The target was an MPN domain-containing protein from Pseudomonadota, possibly a single domain of it.

Target sequence: MAGQDVFSAEVLGAIYRHAAETYPEECCGFVFADARVHRGENIQNQLNERSPEVYRRSAANGYTFAVADTLLLNRSLRGDNPVRVIYHSHPDVGAYFSREDEDKALFMGQPIHPVTYLVVDVRAGEAMGAKLFEWNGEGFVCSREFPGNP

Starting minibinder: MEELIKEFAAELKKVLKAIRSDPGLDAEEALEIRQRGLASIKKKAEKAAESMSPEEKKEFAERFLEGYRAFLEAVDDILEELLEKEERRKRR

All structures and changes in binding described here were computed, not measured.

The first variant was F64L, in binder helix 3, where Phe64 packed against target Phe107. It was predicted to bind more strongly than the starting design and became the baseline. Leu64 still met Phe107, while binder Lys42 lost touch with it. Binder Glu46 reached target Met108, and binder Arg69 hydrogen-bonded to the backbone of target Ile112. The smaller side chain may have let this target loop settle better against the helices.

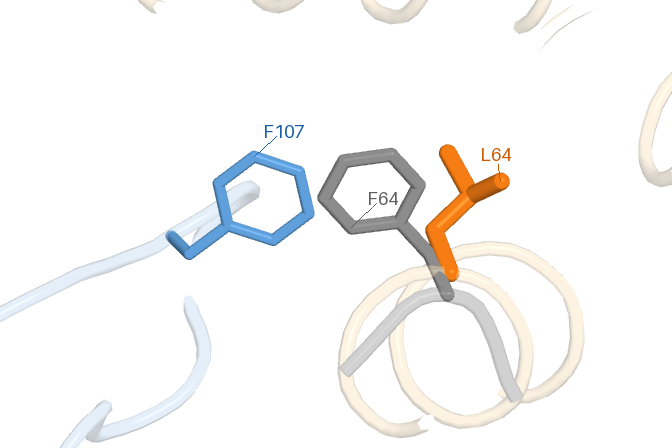
F64L beside target Phe107, with the old side chain in gray, the new one in orange and target residues in blue. Each close-up shows one of several predicted models, with close polar atoms joined by dashes; the discussion ignores those that don't recur across predictions.

L83M changed a leucine farther along helix 3 that rested on target Val67 and Ala68. Swapping in methionine was expected to leave an equally good binder, so the baseline stood. Met83 covered the same residues, suggesting that either hydrophobic shape suited this patch of target helix.

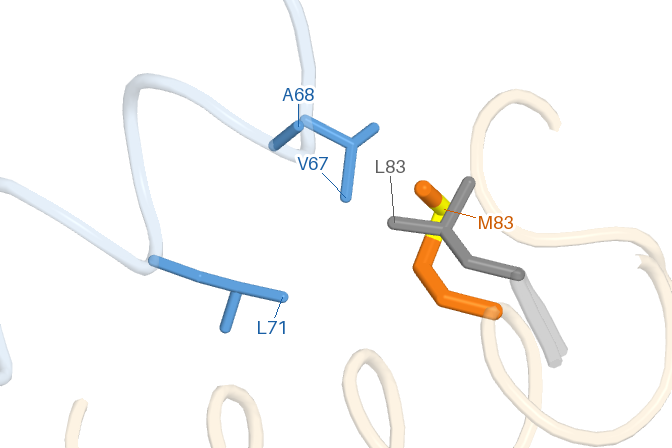
L83M with target Val67, Ala68 and Leu71.

E46L replaced the helix 2 glutamate that lay against target Met108. The variant was predicted to preserve affinity and was not kept. Leu46 also packed on Met108, so the carbon portion of glutamate may already have supplied what that contact needed.

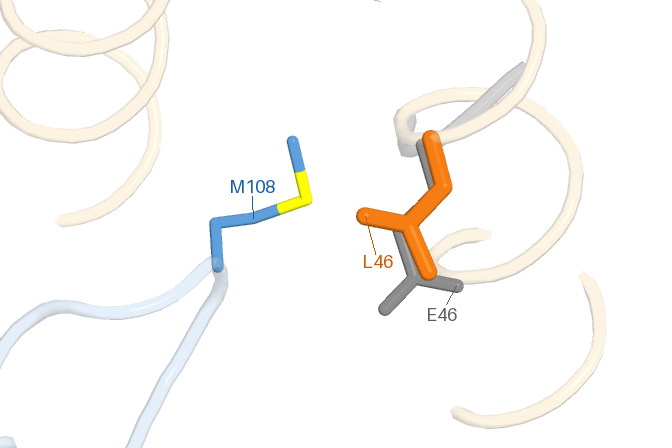
E46L next to target Met108.

R69K altered the helix 3 arginine bonded to the backbone of target Ile112. According to the model, it likely had little effect on binding, and Arg69 stayed. Lys69 only grazed Ile112, and a salt bridge between binder Arg36 and target Glu53 also disappeared. Neither polar link seemed essential.

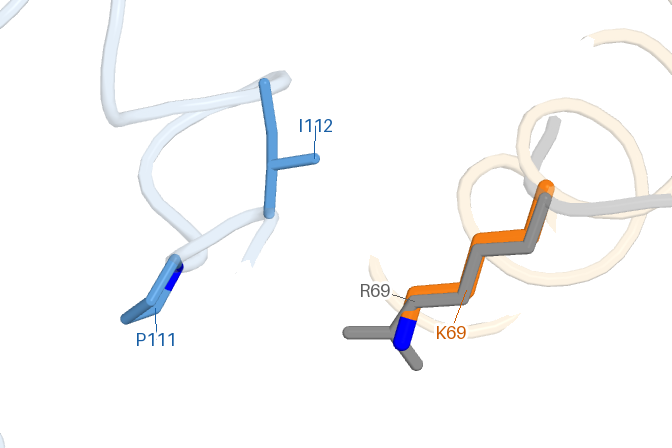
R69K near target Pro111 and Ile112.

Q35S shortened a helix 2 glutamine that packed on target Tyr55. In the prediction, this variant bound about as strongly as the baseline, which was retained. Ser35 hydrogen-bonded to Tyr55, perhaps making up for the lost packing.

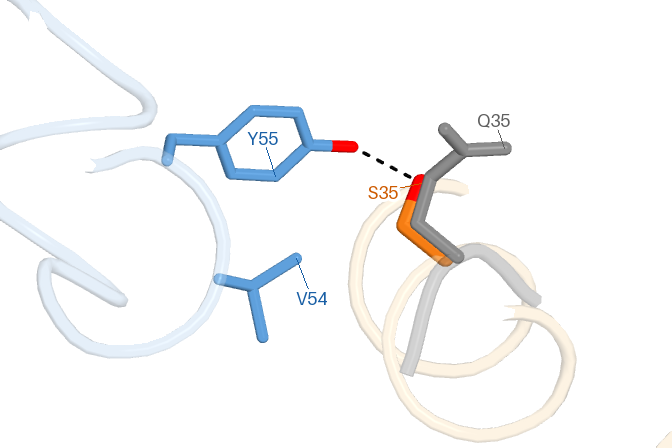
Q35S with target Val54 and Tyr55.

R36I+L64F changed both helices. In helix 2, Arg36 had hydrogen-bonded to target Ser51, paired with Glu53 and packed on Val54, while Leu64 had touched target Phe107. The swaps were predicted to give a weaker binder and were discarded. Ile36 kept only the Val54 contact. Phe64 still met Phe107, and binder Lys42 returned to it, but binder Ala45 and Glu46 lost target Met108, and binder Tyr68 lost target Ile112. Undoing F64L was a plausible cause, although R36I may have contributed.

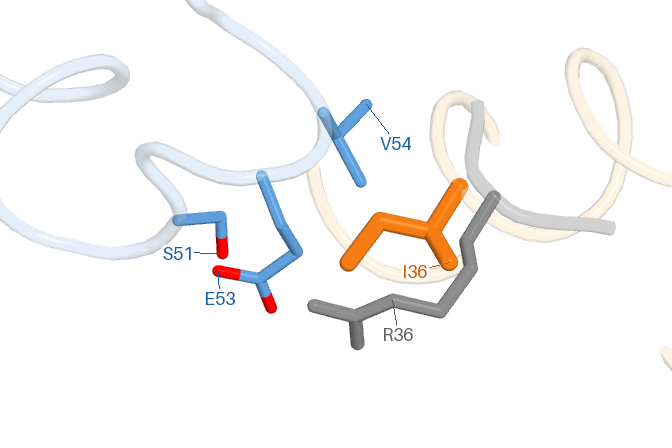
R36I, one mutation of the pair, with target Ser51, Glu53 and Val54.

R36K+L79M combined another replacement of Arg36, the partner of target Ser51, Glu53 and Val54, with a change to Leu79, which packed on target Val67 and Leu71 from helix 3. The pair was computed to be affinity-preserving and was not adopted. Met79 kept the leucine's contacts, Lys36 held only Val54, and binder Asp77 lost a salt bridge to target Arg75. Unless the mutations offset each other, the polar bonds of Arg36 were dispensable, which pointed further toward Phe64 as the liability in the previous variant.

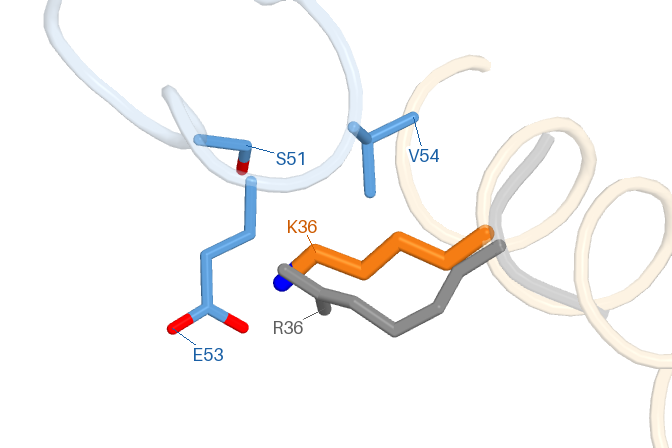
R36K, one mutation of the pair, with target Ser51, Glu53 and Val54.

K58R exchanged a helix 3 lysine that only brushed target Gln110. The model suggested essentially no effect on binding, and the baseline was unchanged. Arg58 remained just as peripheral, apparently finding no use for its extra hydrogen-bonding capacity.

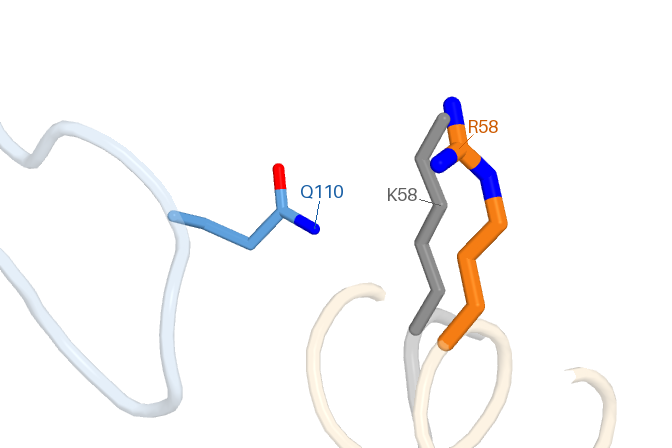
K58R near target Gln110.

L83Q put a polar residue in place of the leucine on target Val67 and Ala68. The variant was predicted to bind about as strongly, and Leu83 stayed. Gln83 packed on the same residues, and binder Gln35 picked up target Val54. With leucine, methionine and glutamine all tolerated, position 83 seemed to accept a fairly long side chain whether or not its tip was polar.

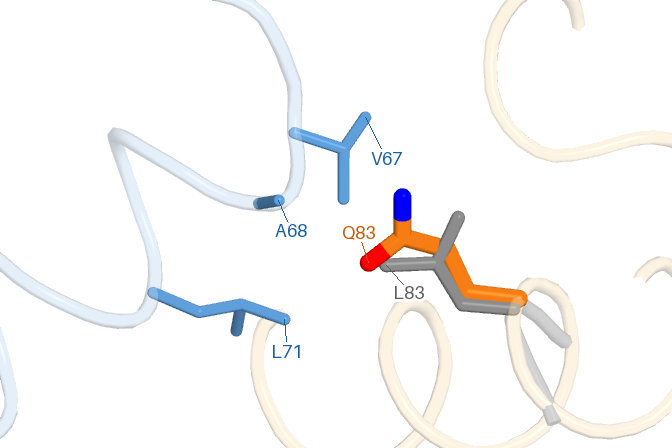
L83Q with target Val67, Ala68 and Leu71.

A45K+L64F altered Ala45, which lay against target Met108 from helix 2, and Leu64, which lay against target Phe107. These swaps were expected to leave a weaker binder and were dropped. Both new residues kept those partners, and binder Lys42 gained a salt bridge to target Asp103. However, binder Glu46 lost Met108, and binder Arg69 lost its backbone bond to target Ile112, reversing the gains seen with F64L. Both variants that restored Phe64 had thus fared worse, consistent with the ring being a poorer fit. The effect of Lys45 alone remained unknown.

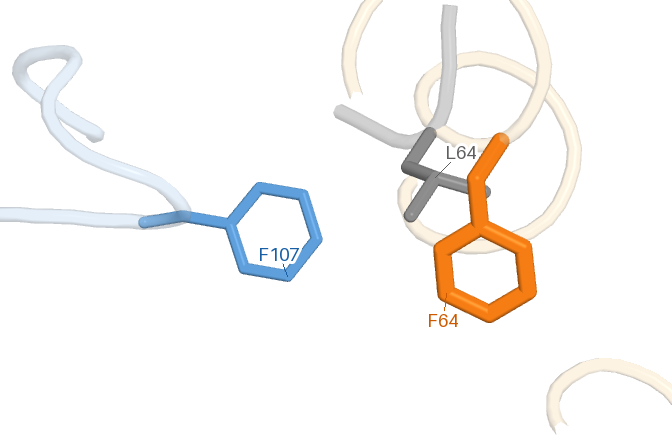
L64F, one mutation of the pair, beside target Phe107.

E29Q removed the charge from a helix 2 glutamate that, in the baseline, made only glancing contact with target Arg50. It was predicted to preserve affinity and was not carried forward. Gln29 was equally marginal, and binder Glu28 already offered Arg50 a negative partner, which may explain the indifference.

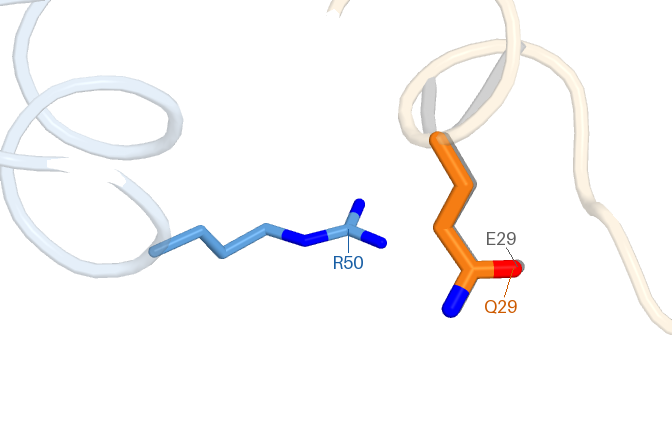
E29Q near target Arg50.

E32M replaced a helix 2 glutamate that hydrogen-bonded to target Ser51 but also sat close to the like charge of target Glu53. By the model's account, it likely enhanced binding, and it joined F64L in the baseline. Met32 packed on target Leu47, Arg50 and Ser51. Relief of charge repulsion and added nonpolar packing probably outweighed the lost hydrogen bond, since methionine can lie along both a leucine and the carbon stem of an arginine.

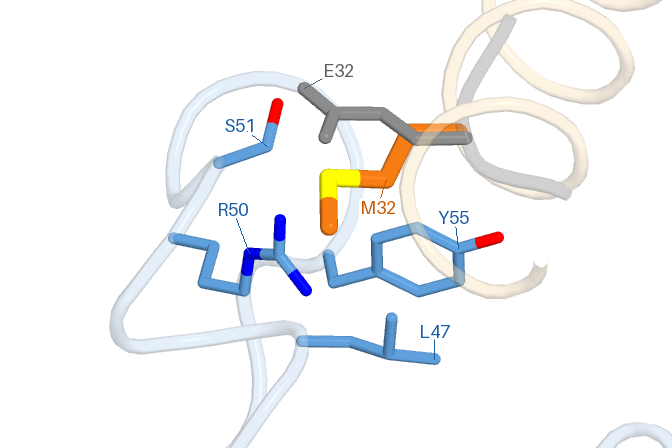
E32M among target Leu47, Arg50, Ser51 and Tyr55.

E50K reversed the charge of binder Glu50, a helix 2 residue with no consistent target contact. The variant was modelled as binding about as strongly as the new baseline and was set aside. Lys50 found no steady partner either, so its charge presumably mattered little.

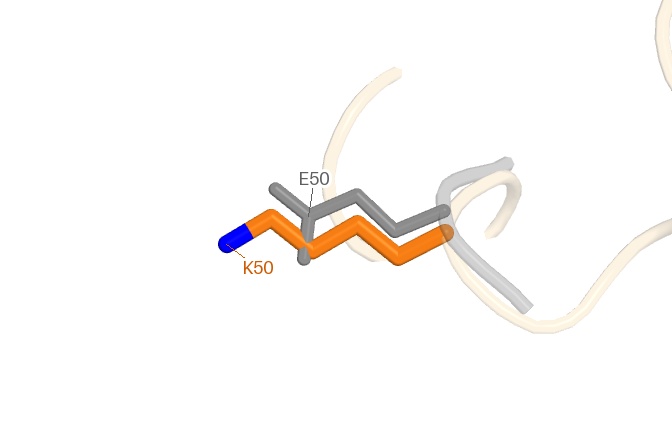
E50K, with no target residue close enough to be drawn.

E28L removed a helix 2 glutamate that packed on target Ile43 and formed a salt bridge with target Arg50. Leucine was predicted to leave an equally good binder, and Glu28 was retained. Leu28 packed on target Leu47 and Arg50, and binder Gln35 gained a hydrogen bond to target Tyr55. Meanwhile, binder Met32 and Arg36 lost target Ser51, and Arg36 also lost Glu53. The gains and losses appeared to cancel. Unlike Glu32, this glutamate had a favorable charge pairing to give up.

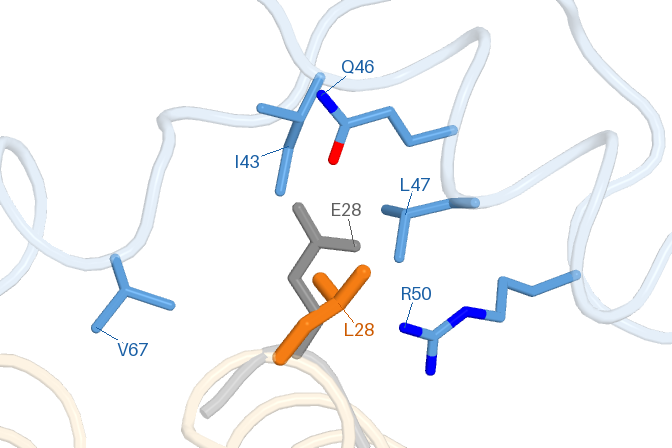
E28L with target Ile43, Gln46, Leu47, Arg50 and Val67.

L65F+L72E changed two helix 3 leucines: Leu65 packed on target Phe107, and Leu72 scarcely reached target Ile112. The variant was computed to be affinity-enhancing, and both mutations entered the baseline. Phe65 spread across target Phe107, Gln110, Pro111 and Ile112, while Glu72 made no lasting contact. Binder Ala61 gained a backbone hydrogen bond to Gln110, binder Leu64 shifted from Phe107 to Met108, and binder Arg69 lost its bonds to the backbone of Pro111 and Ile112. The broad aromatic ring probably suited this largely hydrophobic loop, but neither mutation was tested alone, so the credit belonged to the pair.

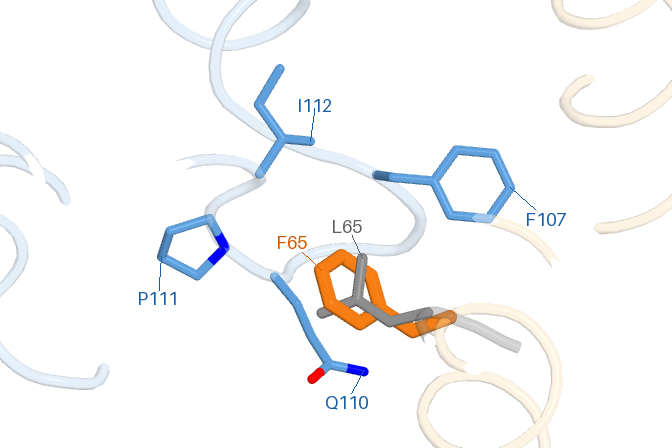
L65F, one mutation of the pair, with target Phe107, Gln110, Pro111 and Ile112.

D76E lengthened a helix 3 aspartate that packed on target Leu71 and hydrogen-bonded to target Asn74. The model indicated little or no effect on binding, so Asp76 stayed. Glu76 kept Leu71 and traded the Asn74 bond for a salt bridge to target Arg78. Binder Glu80 gained contact with Leu71 as binder Leu79 lost it. The exchanges seemed roughly even.

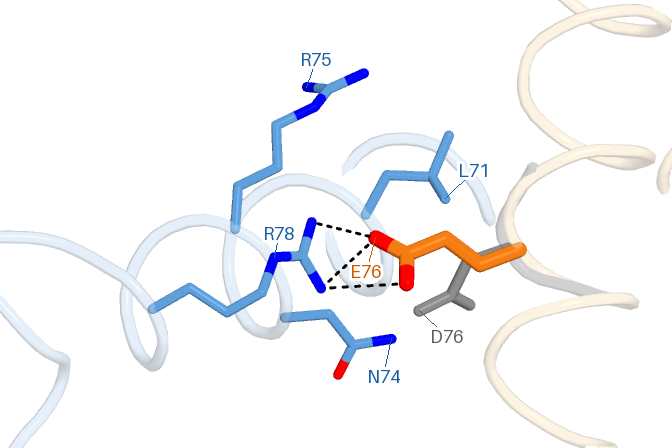
D76E with target Leu71, Asn74, Arg75 and Arg78.

The best design therefore carried E32M+F64L+L65F+L72E. It was predicted to bind far better than the starting design, with a confidently modelled interface.

Final sequence: MEELIKEFAAELKKVLKAIRSDPGLDAEEALMIRQRGLASIKKKAEKAAESMSPEEKKEFAERLFEGYRAFEEAVDDILEELLEKEERRKRR

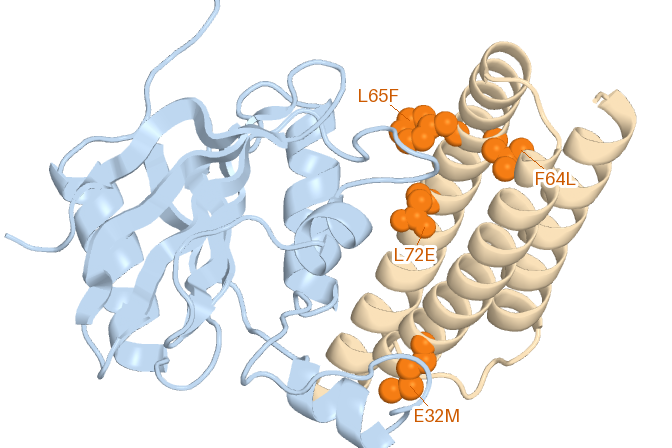
The final complex, with the target in pale blue, the binder in pale orange and side chains that differ from the start as orange spheres.

Overall, the predictions favored well-fitted nonpolar packing in two regions. Against the target loop from Phe107 to Ile112, they preferred leucine at binder position 64 and, in combination with Glu72, phenylalanine at 65. Binder Ala45, Phe60 and Tyr68 completed that surface, and Ala61 added a backbone hydrogen bond. Against target Leu47, Arg50, Ser51 and Tyr55, they favored the flexible, uncharged methionine at binder position 32, with Gln35 and Arg36 covering target Val54.

Binder Ala27, Leu79 and Leu83 covered the target helix around Val67, where the similarly sized replacements tried at 79 and 83 were tolerated. Acidic residues at binder positions 26, 28 and 29 faced target Arg50, while Asp76 and Glu80 met target Asn74 and Arg75, though the substitutions tried among these made little predicted difference. The models argued against phenylalanine at position 64 and a negative charge at 32 beside target Glu53, and gave little reason to expect stronger binding from adjusting peripheral charges.